Antibody Fv variants against a bacterial HicA family toxin

A proline in a surface loop, flanked by a histidine and an asparagine, marks the site where this antibody Fv meets its target, a HicA family toxin from a bacterial type II toxin-antitoxin system. The site extends onto neighbouring strands, which contribute an arginine and a valine. Every structure and binding outcome described here is computed rather than measured.

Target sequence: MPPKVRELISQLEKAGFANRGGKGSHRNFVHPNVVKPITVPGKPGDDAKQYIVRAVLRAIEESKNERQ

Starting design: VH: QVQLVQSGAEVKKPGSSVKVSCKASGYTFTDYFMHWVRQAPGQGLEWIGVIDPKNGLAAYNQKFKGRATITADKSTSTAYMELSSLRSEDTAVYYCARAPITGDPDRSLFDVWGQGTLVTVSS VL: QIQLTQSPSSLSASVGDRVTITCSASSSIDNMYWYQQKPGKAPKAWIYKTSNLASGVPSRFSGSGSGTDYTLTISSLQPEDFATYYCQQFYKTPLTFGGGTKVEIK

Computed backbone of the complex, before any changes:
Amino acid sequence: MPPKVRELISQLEKAGFANRGGKGSHRNFVHPNVVKPITVPGKPGDDAKQYIVRAVLRAIEESKNERQ
Amino acid sequence: QVQLVQSGAEVKKPGSSVKVSCKASGYTFTDYFMHWVRQAPGQGLEWIGVIDPKNGLAAYNQKFKGRATITADKSTSTAYMELSSLRSEDTAVYYCARAPITGDPDRSLFDVWGQGTLVTVSS
Amino acid sequence: QIQLTQSPSSLSASVGDRVTITCSASSSIDNMYWYQQKPGKAPKAWIYKTSNLASGVPSRFSGSGSGTDYTLTISSLQPEDFATYYCQQFYKTPLTFGGGTKVEIK
Repeated sequence: MPPKVRELISQLEKAGFANRGGKGSHRNFVHPNVVKPITVPGKPGDDAKQYIVRAVLRAIEESKNERQ
Repeated sequence: QVQLVQSGAEVKKPGSSVKVSCKASGYTFTDYFMHWVRQAPGQGLEWIGVIDPKNGLAAYNQKFKGRATITADKSTSTAYMELSSLRSEDTAVYYCARAPITGDPDRSLFDVWGQGTLVTVSS
Repeated sequence: QIQLTQSPSSLSASVGDRVTITCSASSSIDNMYWYQQKPGKAPKAWIYKTSNLASGVPSRFSGSGSGTDYTLTISSLQPEDFATYYCQQFYKTPLTFGGGTKVEIK
């Protein structure tokens, strides 16, 4: 069962990512240890597509510099 | 005019700490990450770490883990880097440099640098 | 961590010469960034995203490359180009710089 977009947003925020905005339903999340912003498309109630779920999980892992 | 102005040169003894300031002006302080980079005399550039000044979250080069602390004060548009347990090999010019967070994703570079702060660690 | 190896470490060339500085990354990256530093001064942004000139950089400078191999080229060296040039990767932390290439005018 795919997570909702709002669940990905919550995971990013708990990991220290900040929403730096975007146009439309587009959100750019930034973290000082993650060079490239992670874009999360869609409305909070939408089911997240698997490629976004994987990208978010990779970004969160990358944000934890000492675990790599 | 965008400007980063750093605190003055410091002479320190081994085992002590130094805190370098970097005051930003001419731009929205929280729109840019602030990085710290050092350069030992006659040597190249070494990245220390970075802070998101909007939320105060910092990340560090593991080489400096436990010794470096990077902070920011939004009310004064000033970033700080503190290095503890100083050794002679920490003698260097310390630079602050900003990098874009948002607005222009094609300009990921250190586009503005402070003038540098010489920190000398000697007995 | 990604190591950047610049070559040569120094060079001497005449005004008007074509100069090429190389920077090799230990693993593939997306782009290279370049800085010019003159003695006693902070580095200046010079080239970003491999091939884009920073504001105020003369058009005789160019950048190219992909993967692990990147170059900075000066098509016709001028006296004011005497400086040390550093490459830098903005691909993954820790951010790293090349060792520098000192350009001297002869």

Numbering runs sequentially along each chain and follows no antibody scheme. Binder residues are marked VH or VL, and residues without a chain label belong to the target. Each candidate is compared with the reference, the best design so far, which is initially the starting design.

1. The first candidate has leucine in place of VH Ala59, a CDR-H2 residue that rests against target Pro32 and Asn33. The mutation is predicted to be harmful and is dropped. The calculation cannot place this Fv reliably on the toxin, so there are no new contacts to read. Plausibly, the space beside the target loop fits a methyl group and little more.

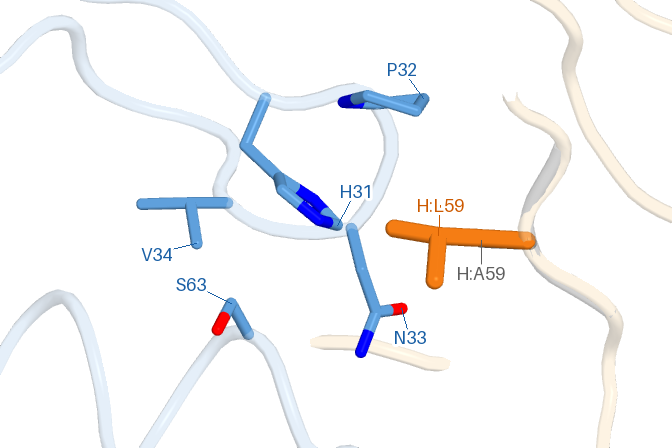
Leucine (orange) in place of VH Ala59 (gray), overlaid on the reference pose, with target His31, Pro32, Asn33, Val34 and Ser63 in blue. The close-ups each come from a single predicted structure, whose polar contacts are dashed; some don't hold up in repeat predictions, and the text doesn't count them.

2. Threonine in place of VH Ala59 offers Pro32 and Asn33 a shorter, more polar side chain than leucine. This candidate comes out behind in the prediction, and alanine stays. No dependable model of the complex emerges. Threonine branches right next to the backbone, and even that modest extra bulk may be too much here.

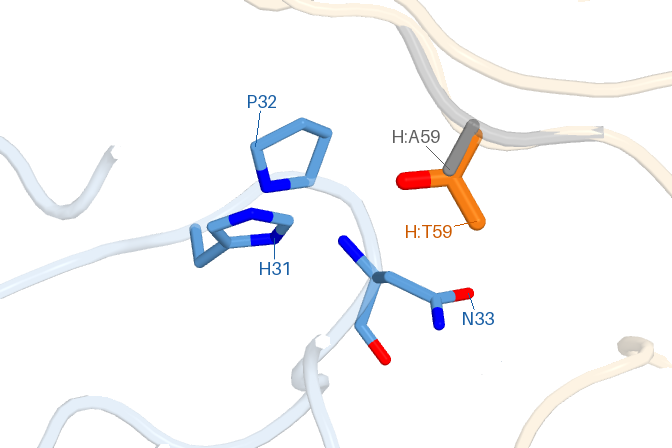
Threonine in place of VH Ala59, overlaid on the reference pose, beside target His31, Pro32 and Asn33.

3. In CDR-H1, tryptophan goes in place of VH Phe33, whose ring lies against target Val30, His31 and Pro32. The calculation strongly favors the mutation, and this candidate becomes the reference. Tryptophan touches the same residues as phenylalanine. The likely gain is in fit, with the broader indole ring covering more of the surface where the target's strand runs into the loop.

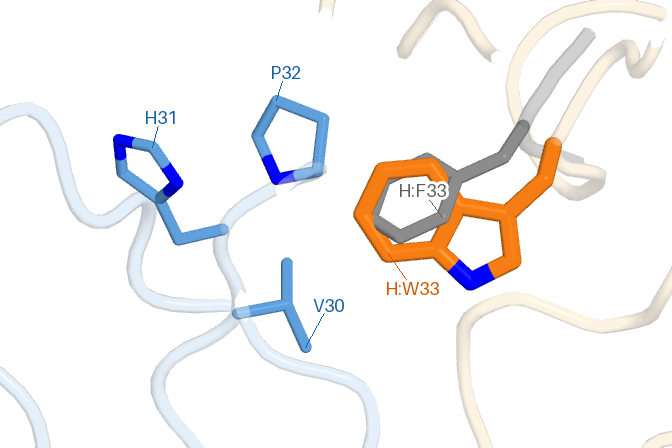
Tryptophan in place of VH Phe33, with target Val30, His31 and Pro32.

4. Next is isoleucine in place of VH Leu57, a CDR-H2 residue that contacts target His31 and Pro32 in the reference. It is disfavored by the calculation, so leucine remains. Isoleucine keeps the Pro32 contact and meets Gly16 instead of His31. Since the side chains are isomers, shape is the probable cause: a branch close to the backbone may sit awkwardly at this position.

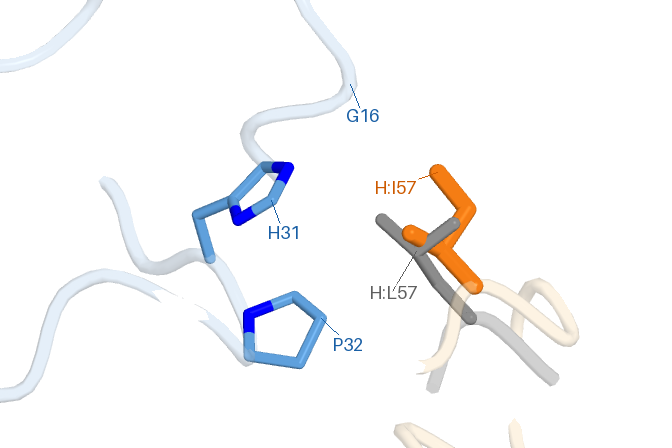
Isoleucine in place of VH Leu57, near target Gly16, His31 and Pro32.

5. Tryptophan in place of VH Ile101 enlarges a CDR-H3 side chain that sits on target Arg20 and Val30. The candidate comes out behind in the prediction and is set aside. Tryptophan reaches the same partners, but the hydrogen bond from the VH Thr30 backbone to Arg20 disappears, as does the packing of VL Thr93 against Asn33. These scattered losses suggest that the large ring shifts the seating of the Fv.

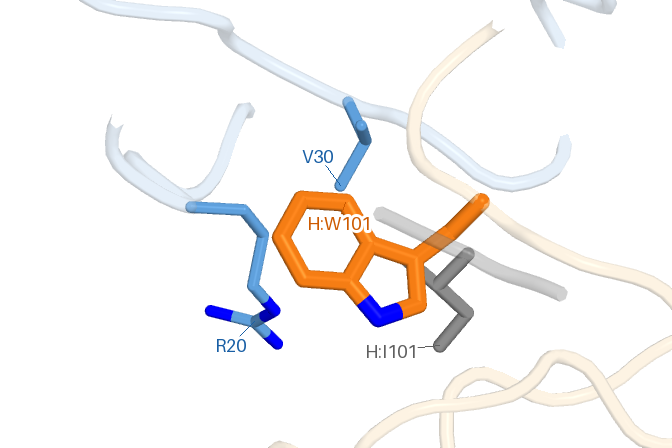
Tryptophan in place of VH Ile101, with target Arg20 and Val30.

6. Glutamine in place of VH Leu57 puts an amide where leucine meets target His31 and Pro32. The mutation is predicted to be harmless, with no gain, and the reference stands. Glutamine stays against Pro32, leaves His31 and forms a hydrogen bond with the Gly16 backbone, while VL Phe90 picks up a contact with Val35. An unbranched polar chain apparently can trade some packing for a hydrogen bond.

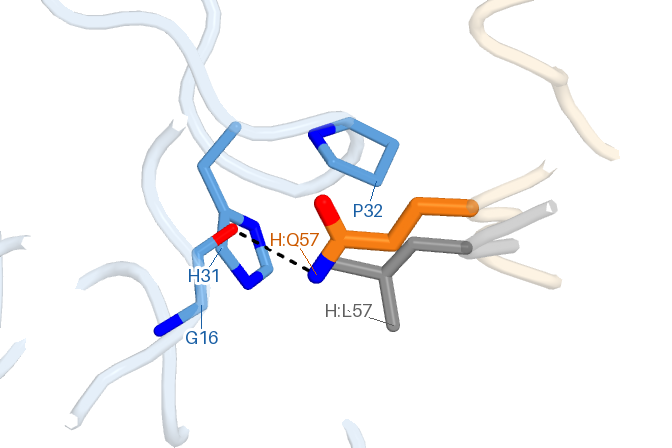
Glutamine in place of VH Leu57, alongside target Gly16, His31 and Pro32.

7. This candidate carries tryptophan in place of VH Ala58, a CDR-H2 residue that only grazes target Pro32. The calculation disfavors it, and alanine is retained. Despite its size, tryptophan makes no more contact with Pro32, and neighbouring VH Ala59 loses touch with Asn33. The ring probably disturbs CDR-H2 without covering any useful target surface.

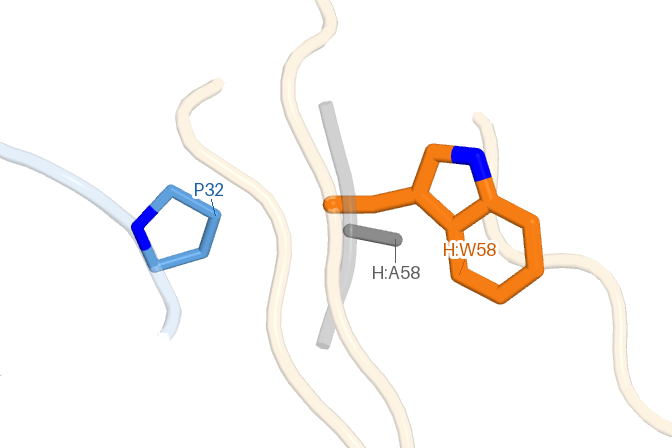
Tryptophan in place of VH Ala58, near target Pro32.

8. Tyrosine goes in place of VH Asp52, the CDR-H2 residue that forms a salt bridge with target Arg20. The mutation is predicted to be very harmful and is not kept. The modelled placement of the Fv becomes too uncertain to interpret. Tyrosine both removes the negative charge facing the arginine and adds a bulky ring, and either change could be responsible.

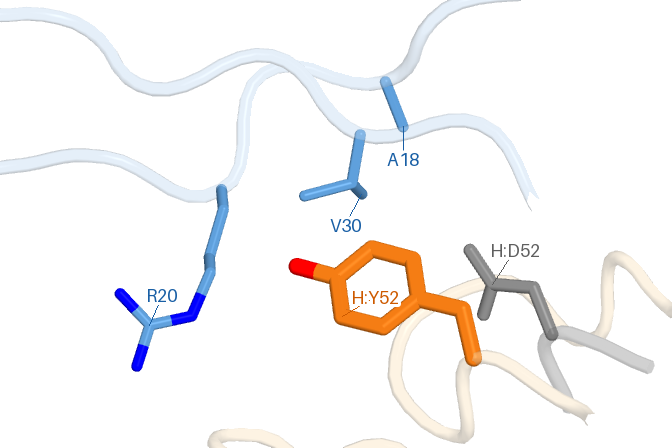
Tyrosine in place of VH Asp52, with target Ala18, Arg20 and Val30.

9. Arginine in place of VH Ala99 alters a CDR-H3 position that has no consistent contact with the target. The candidate comes out ahead in the prediction and becomes the reference, carrying VH Arg99 along with VH Trp33. The arginine merely brushes Val35, and the VH Thr30 backbone loses its hydrogen bond to Arg20. These contacts do not explain the gain; an effect on the conformation of CDR-H3 is one possibility.

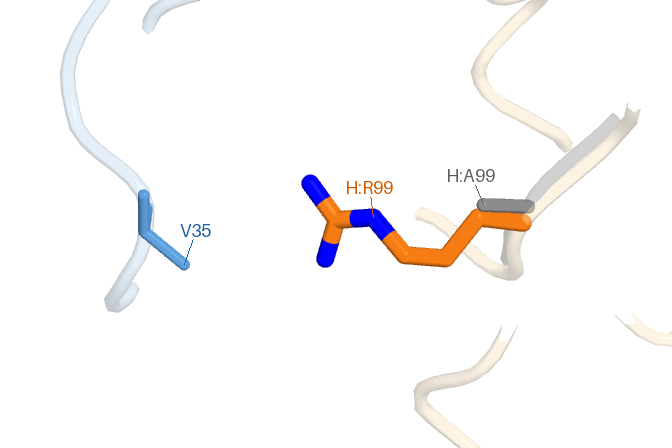
Arginine in place of VH Ala99, near target Val35.

10. Lysine in place of VH Leu57 brings a positive charge to a position that now touches target Gly16, His31 and Pro32. The prediction puts it level with the reference, which keeps its leucine. Lysine lies against Gly16 and Pro32 but not His31, and framework residue VH Tyr60 loses a contact with Gln68. Its hydrocarbon stem probably stands in for leucine. Lysine and glutamine both give up His31 at no evident cost, which points to shape as the trouble with isoleucine.

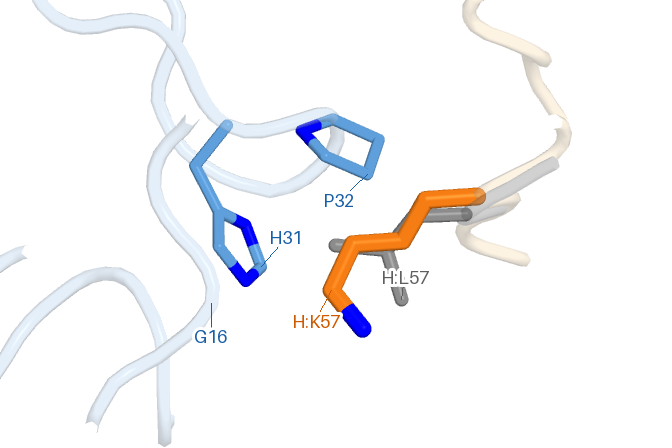
Lysine in place of VH Leu57, with target Gly16, His31 and Pro32.

11. In CDR-L1, asparagine in place of VL Asp30 neutralizes a side chain that is salt-bridged to target Lys36. The mutation is predicted to be harmless, and the reference is unchanged. Asparagine makes no lasting contact with the target. The bridge therefore seems to contribute little, as is common when water competes for an ion pair.

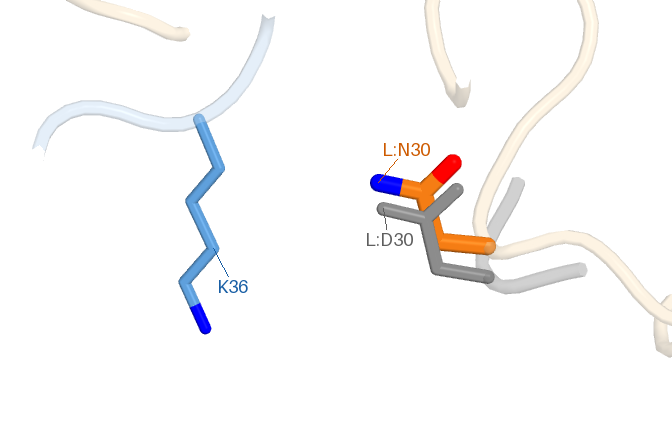
Asparagine in place of VL Asp30, with target Lys36.

12. Phenylalanine in place of VL Tyr91 removes the hydroxyl from a CDR-L3 ring in glancing contact with target Val35. The calculation neither favors nor disfavors it, so tyrosine stays. Phenylalanine touches Val35 just as lightly, while target Gln68 exchanges VH Tyr60 for VH Gln62 as a partner. The hydroxyl appears to do little at this interface.

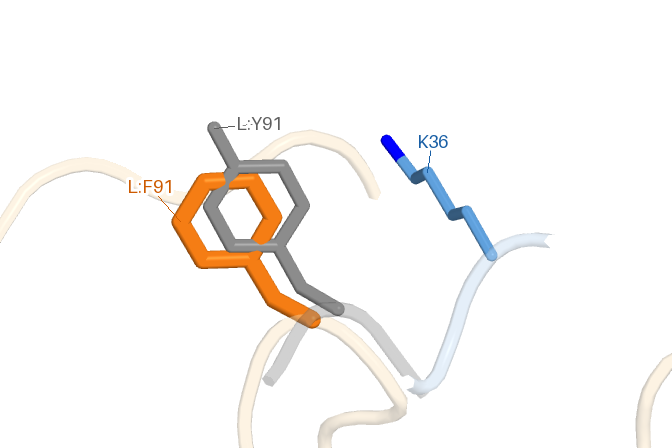
Phenylalanine in place of VL Tyr91, shown with target Lys36.

13. Also in CDR-L3, serine goes in place of VL Thr93, which rests on target Asn33 and hydrogen-bonds to its side chain and backbone. The candidate comes out even in the prediction and is not adopted. Serine loses those bonds and only skims Asn33 and Val35. Meanwhile, the VL Phe90 backbone gains a hydrogen bond to Lys36, and VL Leu95 settles against Val35. These new contacts may make up for the losses.

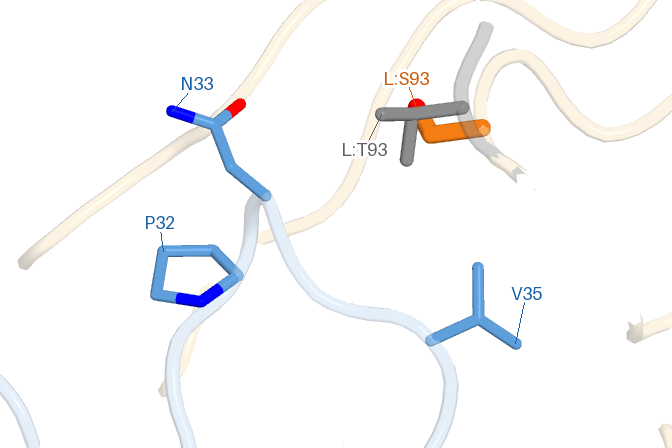
Serine in place of VL Thr93, near target Pro32, Asn33 and Val35.

14. Histidine in place of VH Ala59 sets an imidazole ring where the methyl group meets target Pro32 and Asn33. This candidate falls far behind in the prediction and is discarded. It yields no trustworthy arrangement of the complex. With leucine and threonine also disfavored despite their different chemistry, lack of room is the simplest inference.

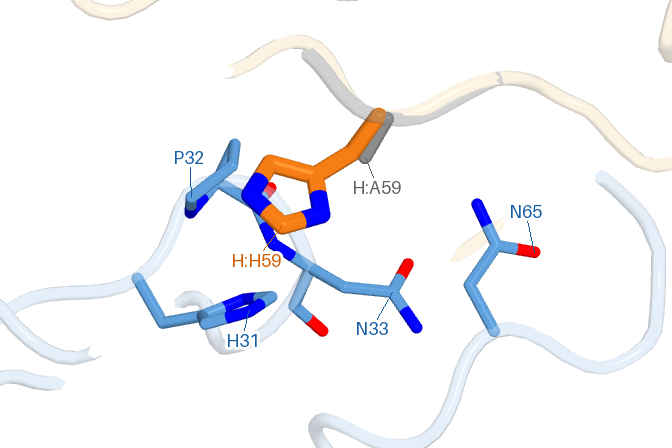
Histidine in place of VH Ala59, overlaid on the reference pose, with target His31, Pro32, Asn33 and Asn65.

15. Serine in place of VL Asp30 swaps the charged partner of target Lys36 for a small neutral residue. The calculation shows no clear preference, and aspartate remains. Serine has no persistent target contact, and VH Tyr60 parts from Gln68. As with asparagine, the result suggests that this salt bridge is dispensable.

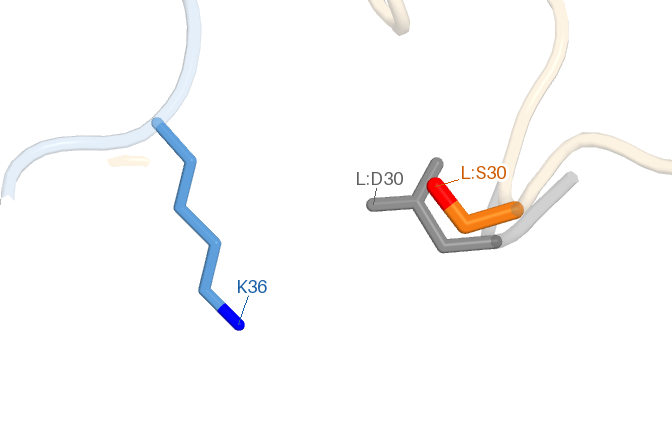
Serine in place of VL Asp30, with target Lys36.

16. In CDR-H3, serine in place of VH Thr102 trims a methyl group from a residue that leans on target Arg20. The mutation is predicted to be harmless but is not carried forward. Serine keeps only a faint contact with Arg20, and VH Tyr60 again loses Gln68. Threonine's packing here seems to be worth little.

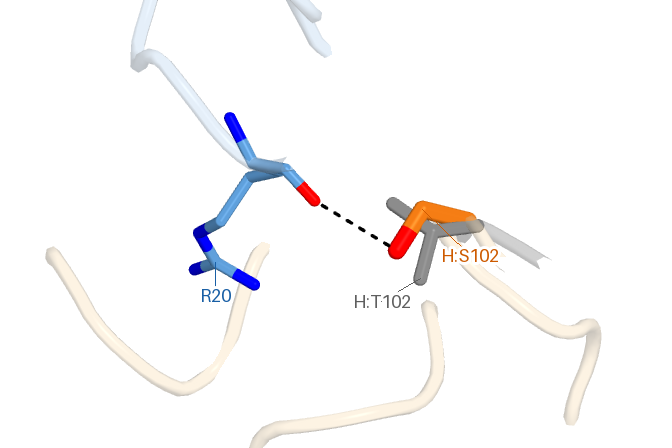
Serine in place of VH Thr102, beside target Arg20.

17. Leucine in place of VH Thr102 puts a longer, nonpolar side chain at the same contact with target Arg20. It is predicted to be helpful, and the candidate becomes the reference. Leucine holds on to Arg20 and extends to Asn28 and Pro37, and the hydrogen bond from the VH Thr30 backbone to Arg20 returns. The likely benefit is that leucine covers a patch beyond the reach of threonine or serine.

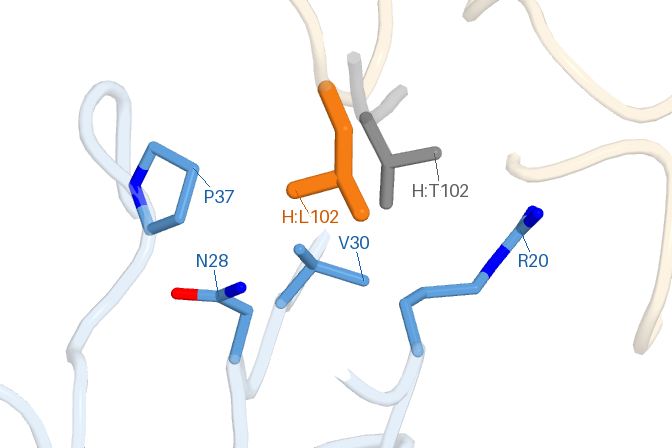
Leucine in place of VH Thr102, with target Arg20, Asn28, Val30 and Pro37.

18. Phenylalanine goes in place of VL Lys92, a CDR-L3 residue in marginal contact with target Val35 and Glu62. The candidate comes out level in the prediction, so lysine is retained. The ring lies against Glu62 on the target's helix. Lysine has no salt bridge there to lose, and an acidic side chain probably offers a nonpolar ring little in return.

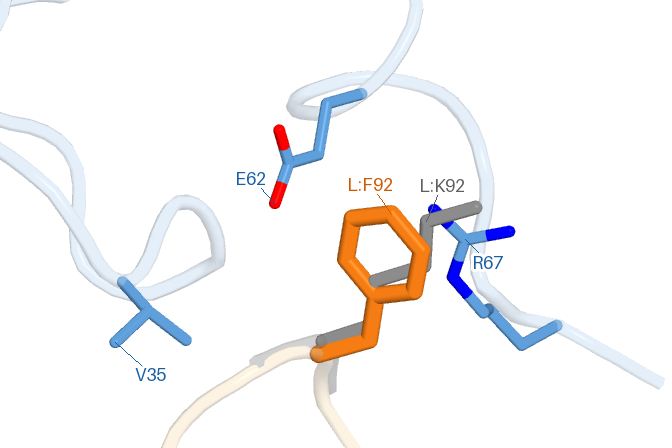
Phenylalanine in place of VL Lys92, near target Val35, Glu62 and Arg67.

The best design overall is candidate 17, which comes out far ahead of the starting design in the prediction and has a confidently modelled interface. It carries tryptophan in place of VH Phe33, arginine in place of VH Ala99 and leucine in place of VH Thr102.

Final design: VH: QVQLVQSGAEVKKPGSSVKVSCKASGYTFTDYWMHWVRQAPGQGLEWIGVIDPKNGLAAYNQKFKGRATITADKSTSTAYMELSSLRSEDTAVYYCARRPILGDPDRSLFDVWGQGTLVTVSS VL: QIQLTQSPSSLSASVGDRVTITCSASSSIDNMYWYQQKPGKAPKAWIYKTSNLASGVPSRFSGSGSGTDYTLTISSLQPEDFATYYCQQFYKTPLTFGGGTKVEIK

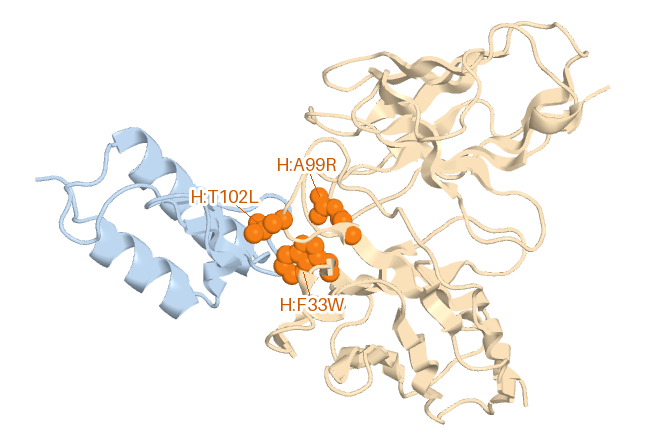
The whole final complex, with the target in pale blue, the binder in pale orange and the side chains that differ from the start as orange spheres.

The predictions favor a binder whose VH loops fit closely around two features of the target, the stretch from Val30 to Asn33 and the strand residue Arg20. On the first, they prefer a broad aromatic ring at VH 33, where tryptophan gives the largest gain, and a very small side chain at VH 59. VH Val50 and VH Leu57 complete the packing around Pro32, with glutamine or lysine serving about as well at VH 57.

Around Arg20, the favored arrangement is aspartate at VH 52 for the salt bridge, isoleucine at VH 101, and a leucine at VH 102 long enough to reach Asn28 and Pro37. Arginine is also preferred to alanine at VH 99, for reasons the contacts leave open. The VL positions tested are more forgiving: the salt bridge from VL Asp30 and the hydrogen bonds from VL Thr93 can each be lost with little predicted effect.

The calculations argue against enlarging VH Ala59, replacing VH Asp52 with a bulky neutral residue such as tyrosine, putting isoleucine at VH 57, and putting tryptophan at VH 58 or VH 101. Added bulk appears to pay where there is target surface to cover and room to cover it without displacing neighbouring contacts.